Designing a Minibinder Against the Flagellar Assembly Factor FliW

The target is FliW, a bacterial protein that takes part in building the flagellum. The site addressed here poses a mixed chemical problem. Exposed strands offer greasy and aromatic side chains, which reward a close-fitting nonpolar surface. Around them run loops carrying charged groups of both signs, and stretches of backbone that can hydrogen bond. A binder has to cover the greasy part without stranding its own polar groups, and still match the charges at the rim. The structures and the binding effects described here all come from computation; none has been measured in a laboratory.

The target chain shown is: MLTVSTTRFGDILIEEDRVIHFPEGLLGFPDQKAFIIQQHKPGSFFYWLQSINLPYLAFVIINPFLGEKDYLKELPPSDQLYFNGIEDGHTLALALVTIKPESVPPLTMNLVGPVIINLENRIGRQVVLSTTRFSCRHPLVLAQ

The binder is a minibinder of 86 residues, and it begins as: MKLKKIGEDITEEKFIELGEKYGAISVFDSDLSDEEEFELIKKIYEDPNVKEIFILLIFTDDDGKRKVIAFYIDENGEEIKALYEI

A model of the two together, with the target as the first chain:
Amino acid sequence: MLTVSTTRFGDILIEEDRVIHFPEGLLGFPDQKAFIIQQHKPGSFFYWLQSINLPYLAFVIINPFLGEKDYLKELPPSDQLYFNGIEDGHTLALALVTIKPESVPPLTMNLVGPVIINLENRIGRQVVLSTTRFSCRHPLVLAQ
Amino acid sequence: MKLKKIGEDITEEKFIELGEKYGAISVFDSDLSDEEEFELIKKIYEDPNVKEIFILLIFTDDDGKRKVIAFYIDENGEEIKALYEI
Repeated sequence: MLTVSTTRFGDILIEEDRVIHFPEGLLGFPDQKAFIIQQHKPGSFFYWLQSINLPYLAFVIINPFLGEKDYLKELPPSDQLYFNGIEDGHTLALALVTIKPESVPPLTMNLVGPVIINLENRIGRQVVLSTTRFSCRHPLVLAQ
Repeated sequence: MKLKKIGEDITEEKFIELGEKYGAISVFDSDLSDEEEFELIKKIYEDPNVKEIFILLIFTDDDGKRKVIAFYIDENGEEIKALYEI
């Protein structure tokens, strides 16, 4: 069992095999190499990608297929390779969500720089896709 | 609200130092009202170089001045950590 300190949820107990390792860090944080995924709220589509070492450091993430169902299909073949194993549950893909002051949604998600996680070994990486079809600021419209 | 950028492109090491030293928390968990949070975000986005904000932290320094740290992506896709004073 591992205790993870968070500013949002306090101290939480997790199994050590829930840790996701990022050998390259995340974009902007090369020295932050260990994270967990924590649900934002019960029933929410949003999750926190929470640093194990820094209680105040967490990114908001979402399943990119909720906002763009044809996401993988519309990527060039070279980009699609990063997503191998997604349909059989061996790969998890996540998009970072941005903080916006807009009068209302849309929230945006980064479809050019997804986080790709190998669920068999719990190694994650943020990749940069070559696509010009999608945006770093892809609008996210959720039915309400 | 008055907002002044006082440091741009600070290092990850500096970001961590400030967060730990002053006990930074998310702006959304702070004592800012909803209106103050909205105004803060709007003022940060008034700089056209700020394209996507991913993290906003707030703390009070040793002089009692309130500071905000932002992590954002700029217009060139570069990862920027910036420091502001309220």

In the starting model, the binder's second strand lies along the target strand around Thr98 and Ile99. Binder Phe54 sits against target Phe59, Leu96 and Thr98, while binder Ile53 pairs backbone to backbone with Ile99. The first helix brings Glu12, Phe15, Ile16 and Glu20 to target residues Phe29, Asp31, Leu54, Tyr56 and Leu57. The second helix covers Ile99 and Pro101, and the third and fourth strands reach Leu27, Gly28 and Phe29. This is the first working design. Each variant below changes the working design of its moment, and replaces it only if it is predicted to bind better.

The first variant carries F54Q, in the middle of the second strand. Under F54Q, the predicted affinity of this binder moves sharply downward, and the working design stays as it was. Phe54 lies against target Phe59, Leu96 and Thr98. With Gln54 the model finds no dependable placement, so there are no new contacts to read. A likely reason is polarity: an amide replaces an aromatic ring on a largely greasy patch.

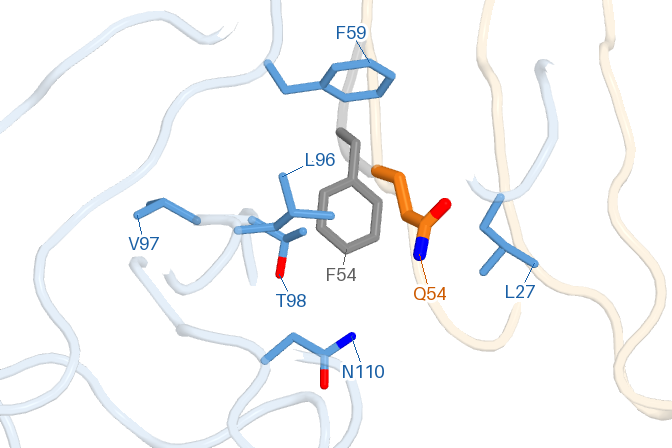
Close-up of F54Q near target Phe59, Leu96 and Thr98, with the old side chain in gray, the new one in orange and the target's residues in blue. Here and below, any dashes link polar atoms that lie close in one sampled model; the text goes by what most predictions agree on, which may be fewer bonds.

The next variant pairs E20D, on the first helix, with K81R, on the fourth strand. When the two are introduced, the modelled complex with the target is about as tight as before, so neither is carried forward. Glu20 rests on target Tyr56, and Asp20 hydrogen bonds to that tyrosine instead. Lys81 bonds through its side chain to the backbone of Gly28 and lies against Phe29, and Arg81 does both too. The likeness of Lys and Arg, both long and positive, probably explains why those contacts persist.

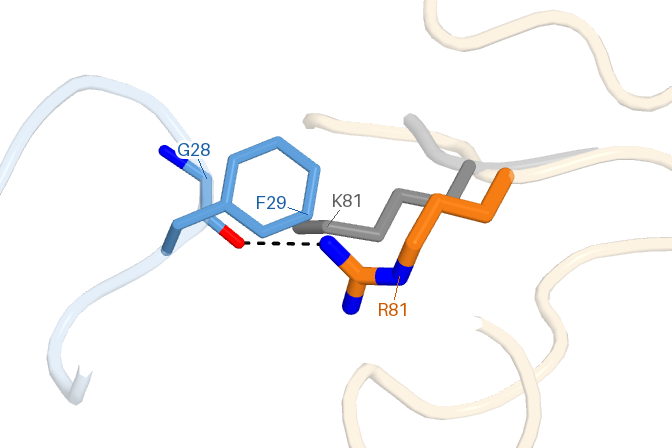
Close-up of K81R beside target Gly28 and Phe29.

E12K comes next, near the start of the first helix. Predicted affinity for the target after E12K is greatly reduced, and the working design is kept. Glu12 lies against target Phe29 and Asp31, and its side chain hydrogen bonds to the backbone of Asp31, despite the like charge of that residue's own side chain. Lys12 has no trustworthy modelled position. A positive group might have been expected to suit Asp31, so simple charge matching does not explain the result, and the contacts offer no firm alternative.

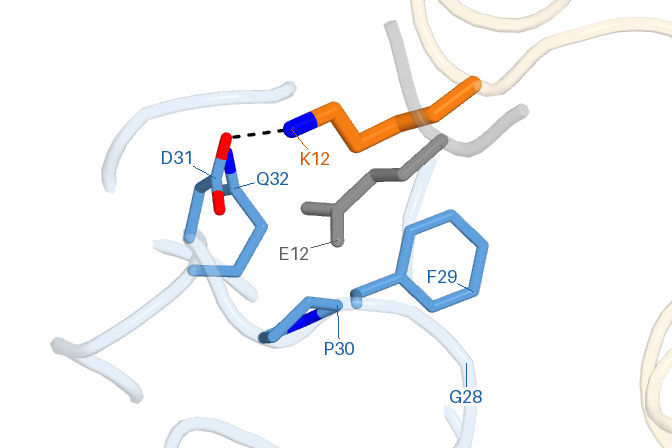
Close-up of E12K around target Phe29, Pro30 and Asp31.

Two mutations follow together: A24I, in the loop after the first helix, and I53V, on the second strand. Under A24I and I53V, the computed affinity moves far downward, and both are set aside. Ala24 makes only slight contact with target Thr7 and Tyr56. Ile53 does more, resting on target Ile99 and sharing a backbone-to-backbone hydrogen bond with it. The variant's pose is too uncertain to show which contacts survive. Ile24 adds bulk and Val53 removes a little, so a poorer fit is plausible, but the pair cannot be separated.

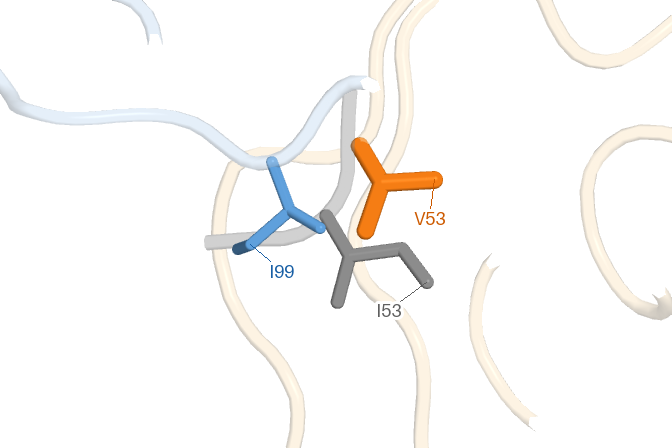
Close-up of I53V beside target Ile99.

The following variant joins F28W, in the loop before the second helix, to F38M, on that helix. When both are introduced, the complex with the target is predicted to be tighter, and this variant becomes the working design. Trp28 lies against target Ile99, as Phe28 did. Met38 keeps the contact of Phe38 with Pro101 and adds Pro106. Elsewhere, Glu20 loses its packing against Tyr56. The larger ring and the flexible, nonpolar methionine both suit greasy surroundings, which may account for the gain, though nothing here shows how much each contributes.

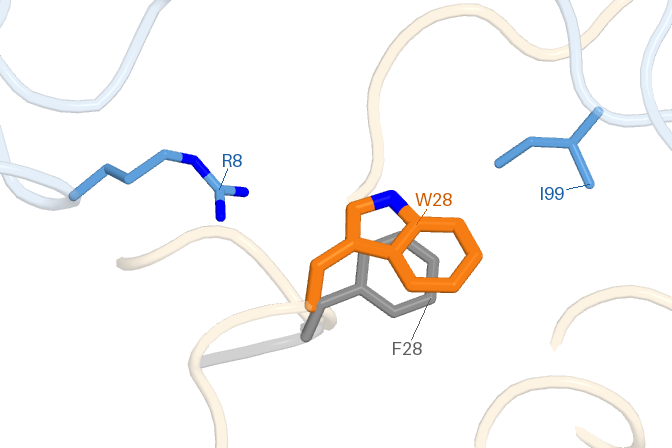
Close-up of F28W near target Arg8 and Ile99.

On this new background, E52N on the second strand is combined with F71M on the third. Predicted affinity for the target after these mutations is greatly reduced, and the working design is unchanged. Glu52 sits against target Cys136 and Arg137, while Phe71 covers Leu27, Gly28, Phe29 and Phe59. Neither replacement can be placed with confidence. Asn52 gives up a negative charge near Arg137 and Met71 gives up an aromatic ring among greasy neighbors. Either loss could matter, and the variant does not say which does.

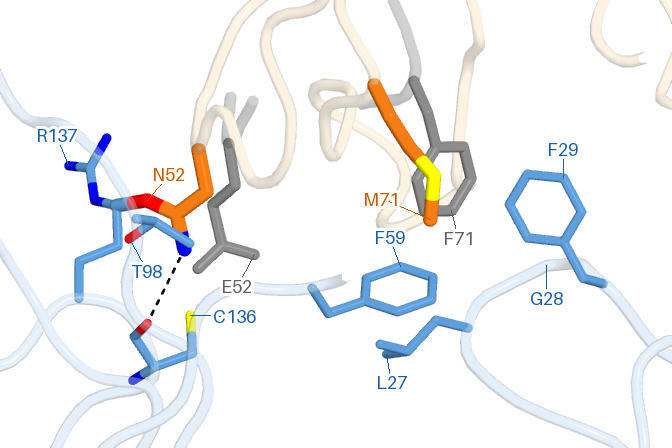
Close-up of F71M and E52N, with target Leu27, Phe29 and Phe59 near the first and Cys136 and Arg137 near the second.

F54Q now returns, alone, on the design that holds Trp28 and Met38. Under F54Q, the predicted affinity again moves sharply downward, and Phe54 stays. In this background Phe54 rests on target Leu27, Leu96 and Thr98. Gln54 once more has no reliable modelled pose. The same inference holds as before: a polar side chain is a poor substitute for a ring on this mostly nonpolar patch.

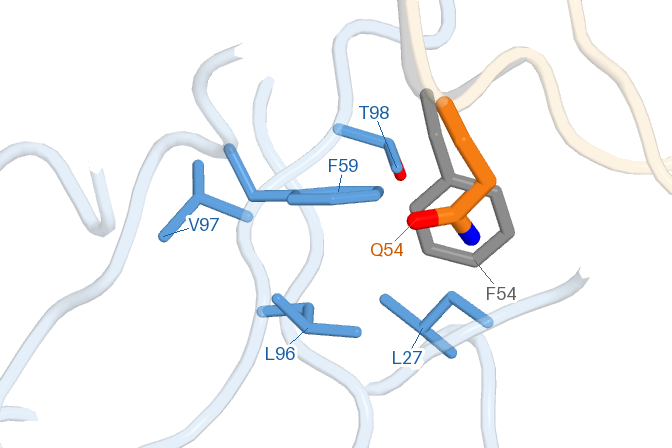
Close-up of F54Q on the later background, near target Leu27, Leu96 and Thr98.

A24Y and I55W are tried together next, one in the loop after the first helix and one on the second strand. When they are introduced, the complex is predicted to be far weaker, and neither is kept. Ala24 has only faint contact with target Thr7 and Tyr56, and Ile55 lies against Phe29 and Phe59. The variant yields no pose worth reading. Both mutations put a large aromatic group where a smaller side chain sat, so crowding is a reasonable suspicion, but it could arise at either position.

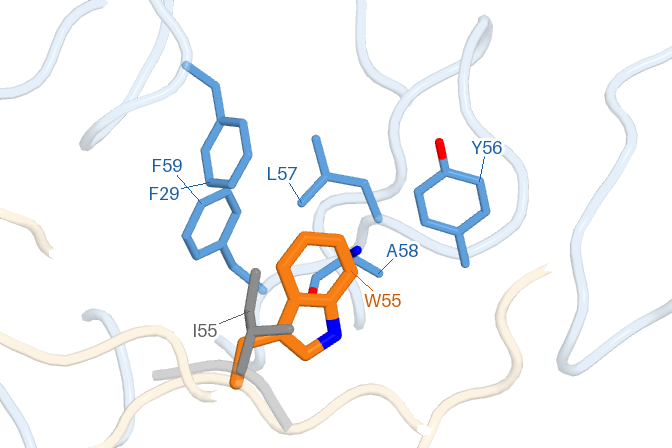
Close-up of I55W, laid onto the earlier design's pose, near target Phe29 and Phe59.

E52Y tests the second strand with a single mutation. Predicted affinity for the target after E52Y is greatly reduced, and the working design stands. Glu52 lies beside target Cys136 and Arg137; Tyr52 has no dependable placement. Because the mutation comes alone, the predicted loss belongs to this position. Tyr is larger than Glu and lacks its negative charge, and losing that charge close to a positive arginine is a plausible cause.

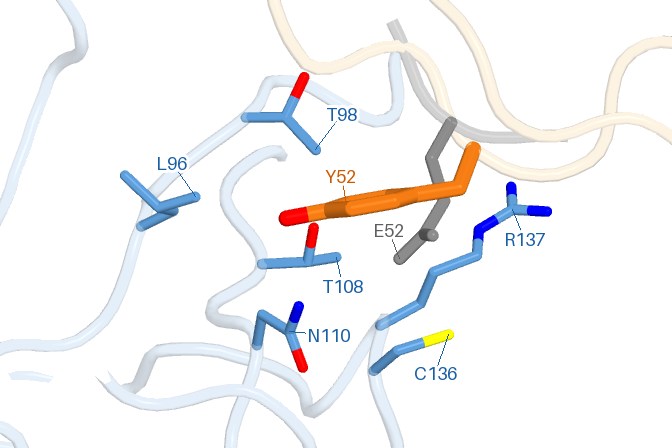
Close-up of E52Y near target Cys136 and Arg137.

The next variant combines I16V, on the first helix, with D29A, in the loop before the second helix. Under I16V and D29A, the predicted affinity moves far downward, and both are dropped. Ile16 rests on target Leu54, and its backbone hydrogen bonds to Tyr56. Asp29 forms a salt bridge with target Arg8, which alanine cannot make. That lost charge pair is a natural suspect. Still, the pose is uncertain and the two mutations arrive together, so the blame stays open.

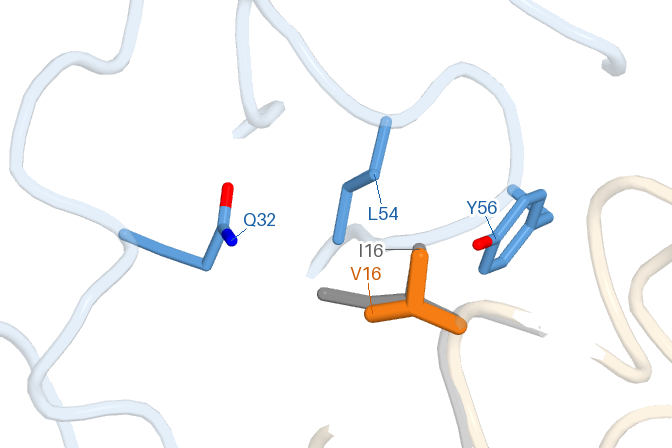
Close-up of I16V, laid onto the earlier design's pose, near target Leu54 and Tyr56.

E20D is now made alone on the first helix. When E20D is introduced, the complex with the target is predicted to be far tighter, and Asp20 enters the working design. Glu20 has only a light touch on target Leu54 and Tyr56 in this background. Asp20 both hydrogen bonds to Tyr56 and lies against it. The shorter acid may simply fit better beside the tyrosine. Earlier, alongside K81R and on the original background, the same mutation gained the hydrogen bond but made no predicted difference overall, so its benefit may depend on its surroundings.

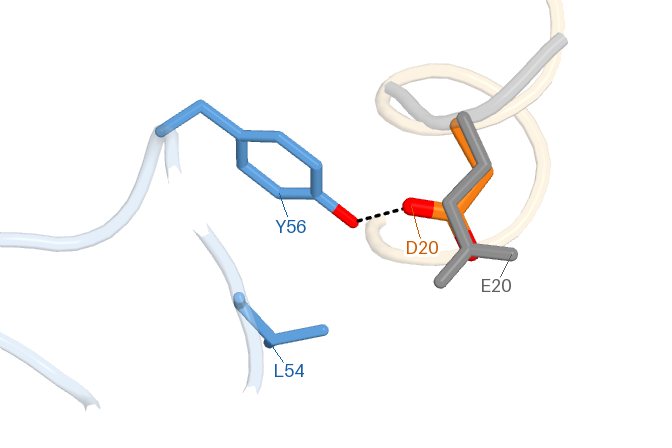
Close-up of E20D beside target Leu54 and Tyr56.

A24L, in the loop after the first helix, is then paired with K51E, at the start of the second strand. Predicted affinity for the target after these mutations is greatly reduced, and the working design is retained. Leu24 now presses against target Tyr56. Glu51 gains a salt bridge with Arg137 and a hydrogen bond from its own backbone to that residue. Meanwhile, Asp20 loses both its contacts with Tyr56, and Phe15 lets go of Leu57. A bulkier Leu24 may crowd Asp20 at the shared tyrosine, though the pair leaves this unproven.

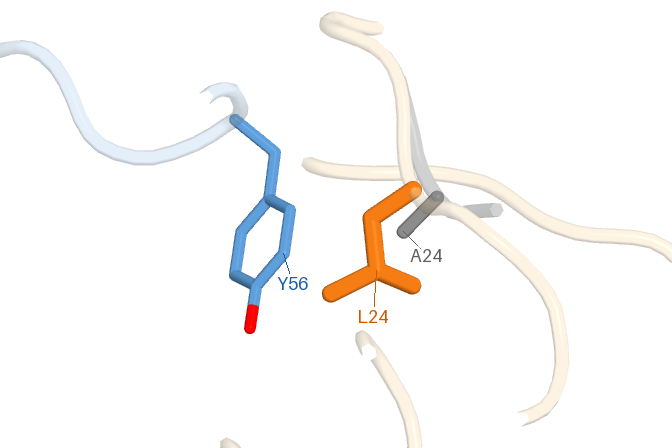
Close-up of A24L beside target Tyr56.

I16V comes back, this time with V27I in the loop after the first helix. Under I16V and V27I, the predicted affinity moves upward, and both join the working design. Val16 keeps the packing on target Leu54 and the backbone hydrogen bond to Tyr56. Residue 27 has no steady contact with the target in either form. Elsewhere, the backbone of Lys51 now bonds to Arg137, and Glu52 adds packing on Thr98 and a hydrogen bond to Asn110. The contacts do not show how such distant gains arise. They do suggest that I16V was not, by itself, the trouble when it came with D29A.

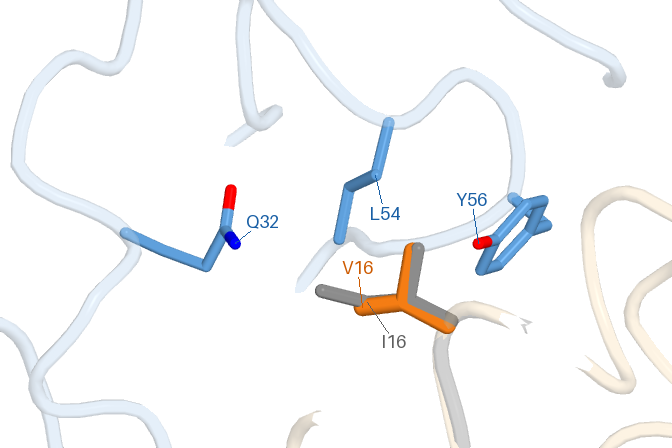
Close-up of I16V near target Leu54 and Tyr56.

F15I, on the first helix, is next combined with K51R on the second strand. When these mutations are introduced, the complex is predicted to be far weaker, and the working design does not change. Phe15 lies against target Phe29, Tyr56 and Leu57, whereas Ile15 makes only slight contact with Tyr56. Arg51 keeps the backbone hydrogen bond to Arg137. Asp20 also loses its packing on Tyr56, Glu52 its bond to Asn110 and Phe54 its contact with Phe59. Losing the aromatic ring at position 15 is the likelier cause, since the contact made at 51 is preserved.

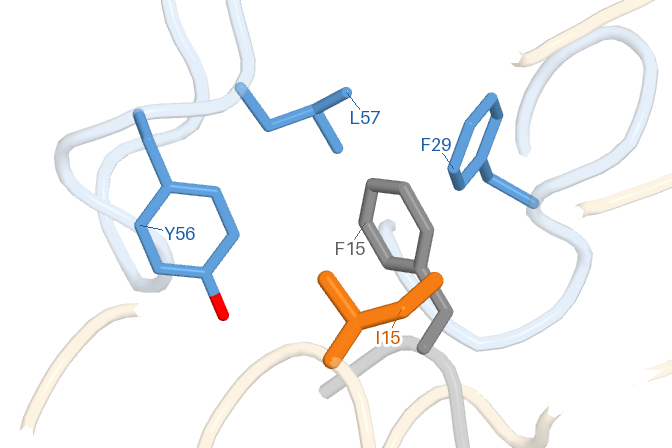
Close-up of F15I near target Phe29, Tyr56 and Leu57.

Two acidic residues are replaced in the following variant, by E12R on the first helix and E52M on the second strand. Predicted affinity for the target after E12R and E52M is greatly reduced, and both acids remain. Glu12 touches Phe29 and Asp31 and hydrogen bonds to the backbone of Asp31 and to Gln32. Glu52 lies against Thr98, Cys136 and Arg137 and bonds to Asn110. No confident placement exists for either new side chain. Met52 cannot offer a negative charge near Arg137, which may contribute, but the shares of the two mutations are unknown.

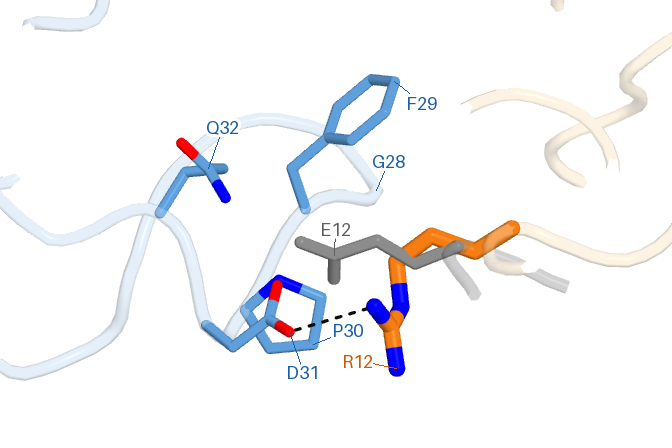
Close-up of E12R around target Phe29, Asp31 and Gln32.

F54Q appears again, accompanied by K42R on the second helix. Under K42R and F54Q, the predicted affinity moves downward, and neither is adopted. Arg42 rests more firmly on target Pro101 than Lys42 did. Phe54 packs against Leu27, Phe59, Leu96 and Thr98, while Gln54 keeps only faint contact with the last three. Ile55 gains Leu57, but Met38 loses Pro106, Glu52 loses its bond to Asn110, and Ile53 loses its backbone pairing with Ile99. Poor cover of the greasy patch by Gln54 is the simplest reading.

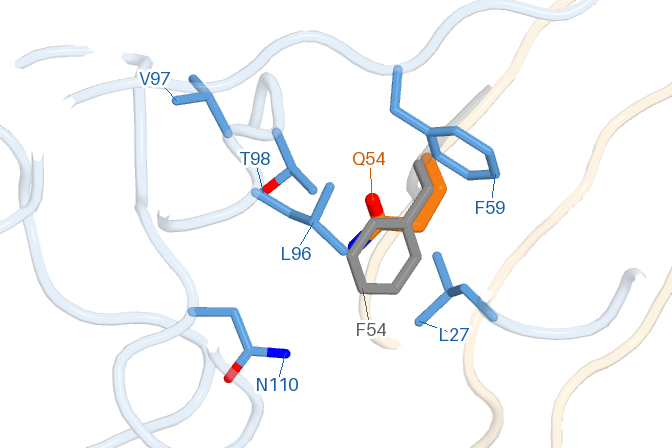
Close-up of F54Q, made alongside K42R, near target Leu27, Phe59, Leu96 and Thr98.

The same F54Q is then made without a partner on the same working design. When it is introduced, the complex is predicted to be weaker, and Phe54 is retained. Gln54 has slight contact with target Phe59, Leu96, Val97 and Thr98, and none with Leu27. Met38 again loses Pro106, Glu52 its bond to Asn110, and Ile53 its packing on Ile99. With nothing else altered, the predicted loss belongs to the exchange of ring for amide.

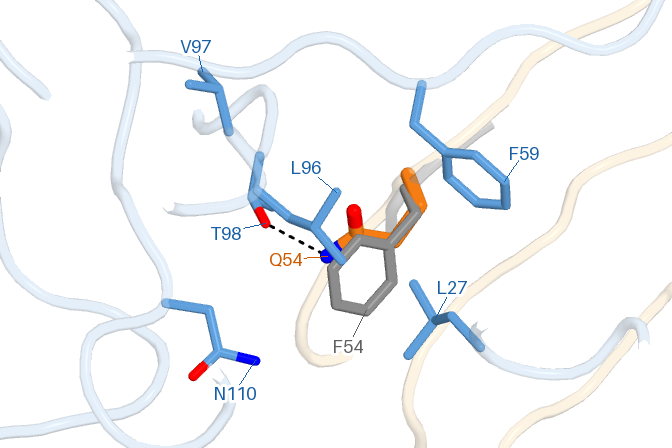
Close-up of F54Q, made alone, near target Phe59, Leu96, Val97 and Thr98.

F54Q is also paired with E75K, in a loop of the binder. Predicted affinity for the target after F54Q and E75K is reduced, and the working design is unchanged. Gln54 this time lies against target Leu27, but its contacts with Phe59, Leu96 and Thr98 are gone. Residue 75 has no steady contact with the target as Glu or as Lys. Ile55 picks up Leu57, while Met38 loses Pro106, Ile41 loses Ile99, and the backbone of Lys51 loses its bond to Arg137. The smaller, polar reach of Gln54 again seems the likelier cause.

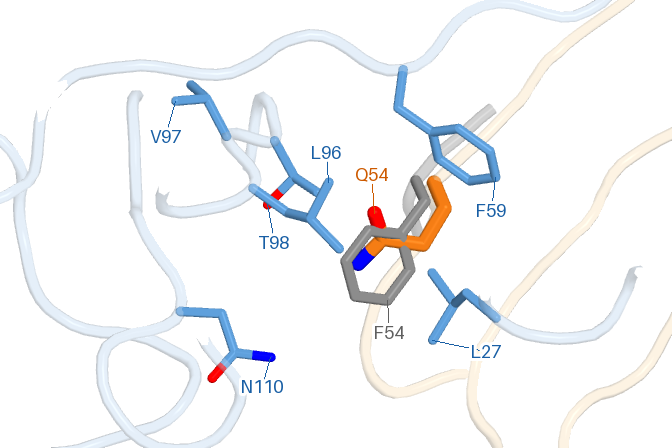
Close-up of F54Q, made alongside E75K, near target Leu27, Phe59, Leu96 and Thr98.

K51E is finally made alone, at the start of the second strand. Under K51E, the predicted affinity hardly moves, and Lys51 stays. Lys51 bonds through its backbone to target Arg137; Glu51 gives that up and forms a salt bridge with the same arginine. One favorable contact may roughly offset the other. This also makes K51E an unlikely sole cause of the large predicted loss seen with A24L, although the background has changed since then.

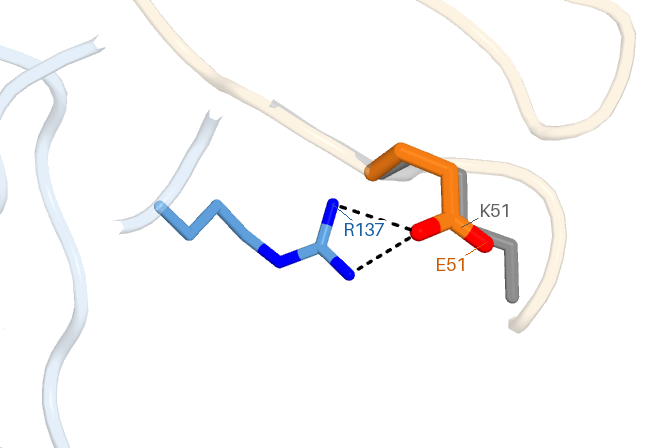
Close-up of K51E beside target Arg137.

The best design overall is therefore the one that gained I16V and V27I, on top of F28W, F38M and E20D. Its predicted affinity is far better than that of the starting design, and its sequence is: MKLKKIGEDITEEKFVELGDKYGAISIWDSDLSDEEEMELIKKIYEDPNVKEIFILLIFTDDDGKRKVIAFYIDENGEEIKALYEI

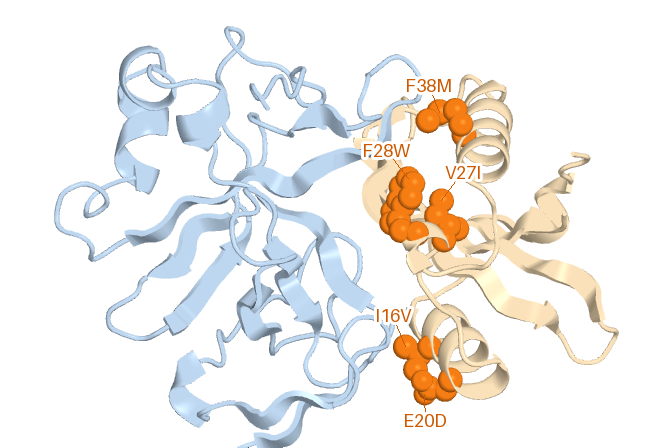
The whole final complex, with the target in pale blue, the binder in pale orange, and the side chains that differ from the start as orange spheres.

Taken together, the predictions favor a binder that covers the greasy center of this site with well-fitted nonpolar side chains and keeps its acids at the edges. Position 54 gives the clearest lesson: it wants a phenylalanine against target Leu27, Phe59, Leu96 and Thr98, and glutamine is predicted to weaken binding on every background tried. Phe15 and Phe71 appear to serve the same need near Phe29, though each was replaced only in company. Trp28 and Met38 are favored as a pair against Ile99, Pro101 and Pro106.

The acids are specific. Position 20 favors aspartate beside Tyr56, at least in the later backgrounds. Position 12 favors glutamate near Asp31: lysine alone is predicted to do great harm, and arginine fails in a pair. Position 52 favors glutamate near Arg137 and Asn110, since tyrosine alone is strongly disfavored, as are the pairs containing asparagine or methionine. Asp29, facing Arg8, is probably worth keeping, but it was tested only alongside I16V.

Other positions are more forgiving. Valine is accepted at 16, where the backbone bond to Tyr56 persists, and position 51 takes lysine or glutamate about equally well. Position 24 is best left small: isoleucine, tyrosine and leucine all accompany large predicted losses, though always with a second mutation. The same caution applies to changing Ile53 or Ile55. What to avoid, then, is a polar side chain over the greasy patch, the loss of an acid at 12 or 52, and, more tentatively, added bulk near Tyr56.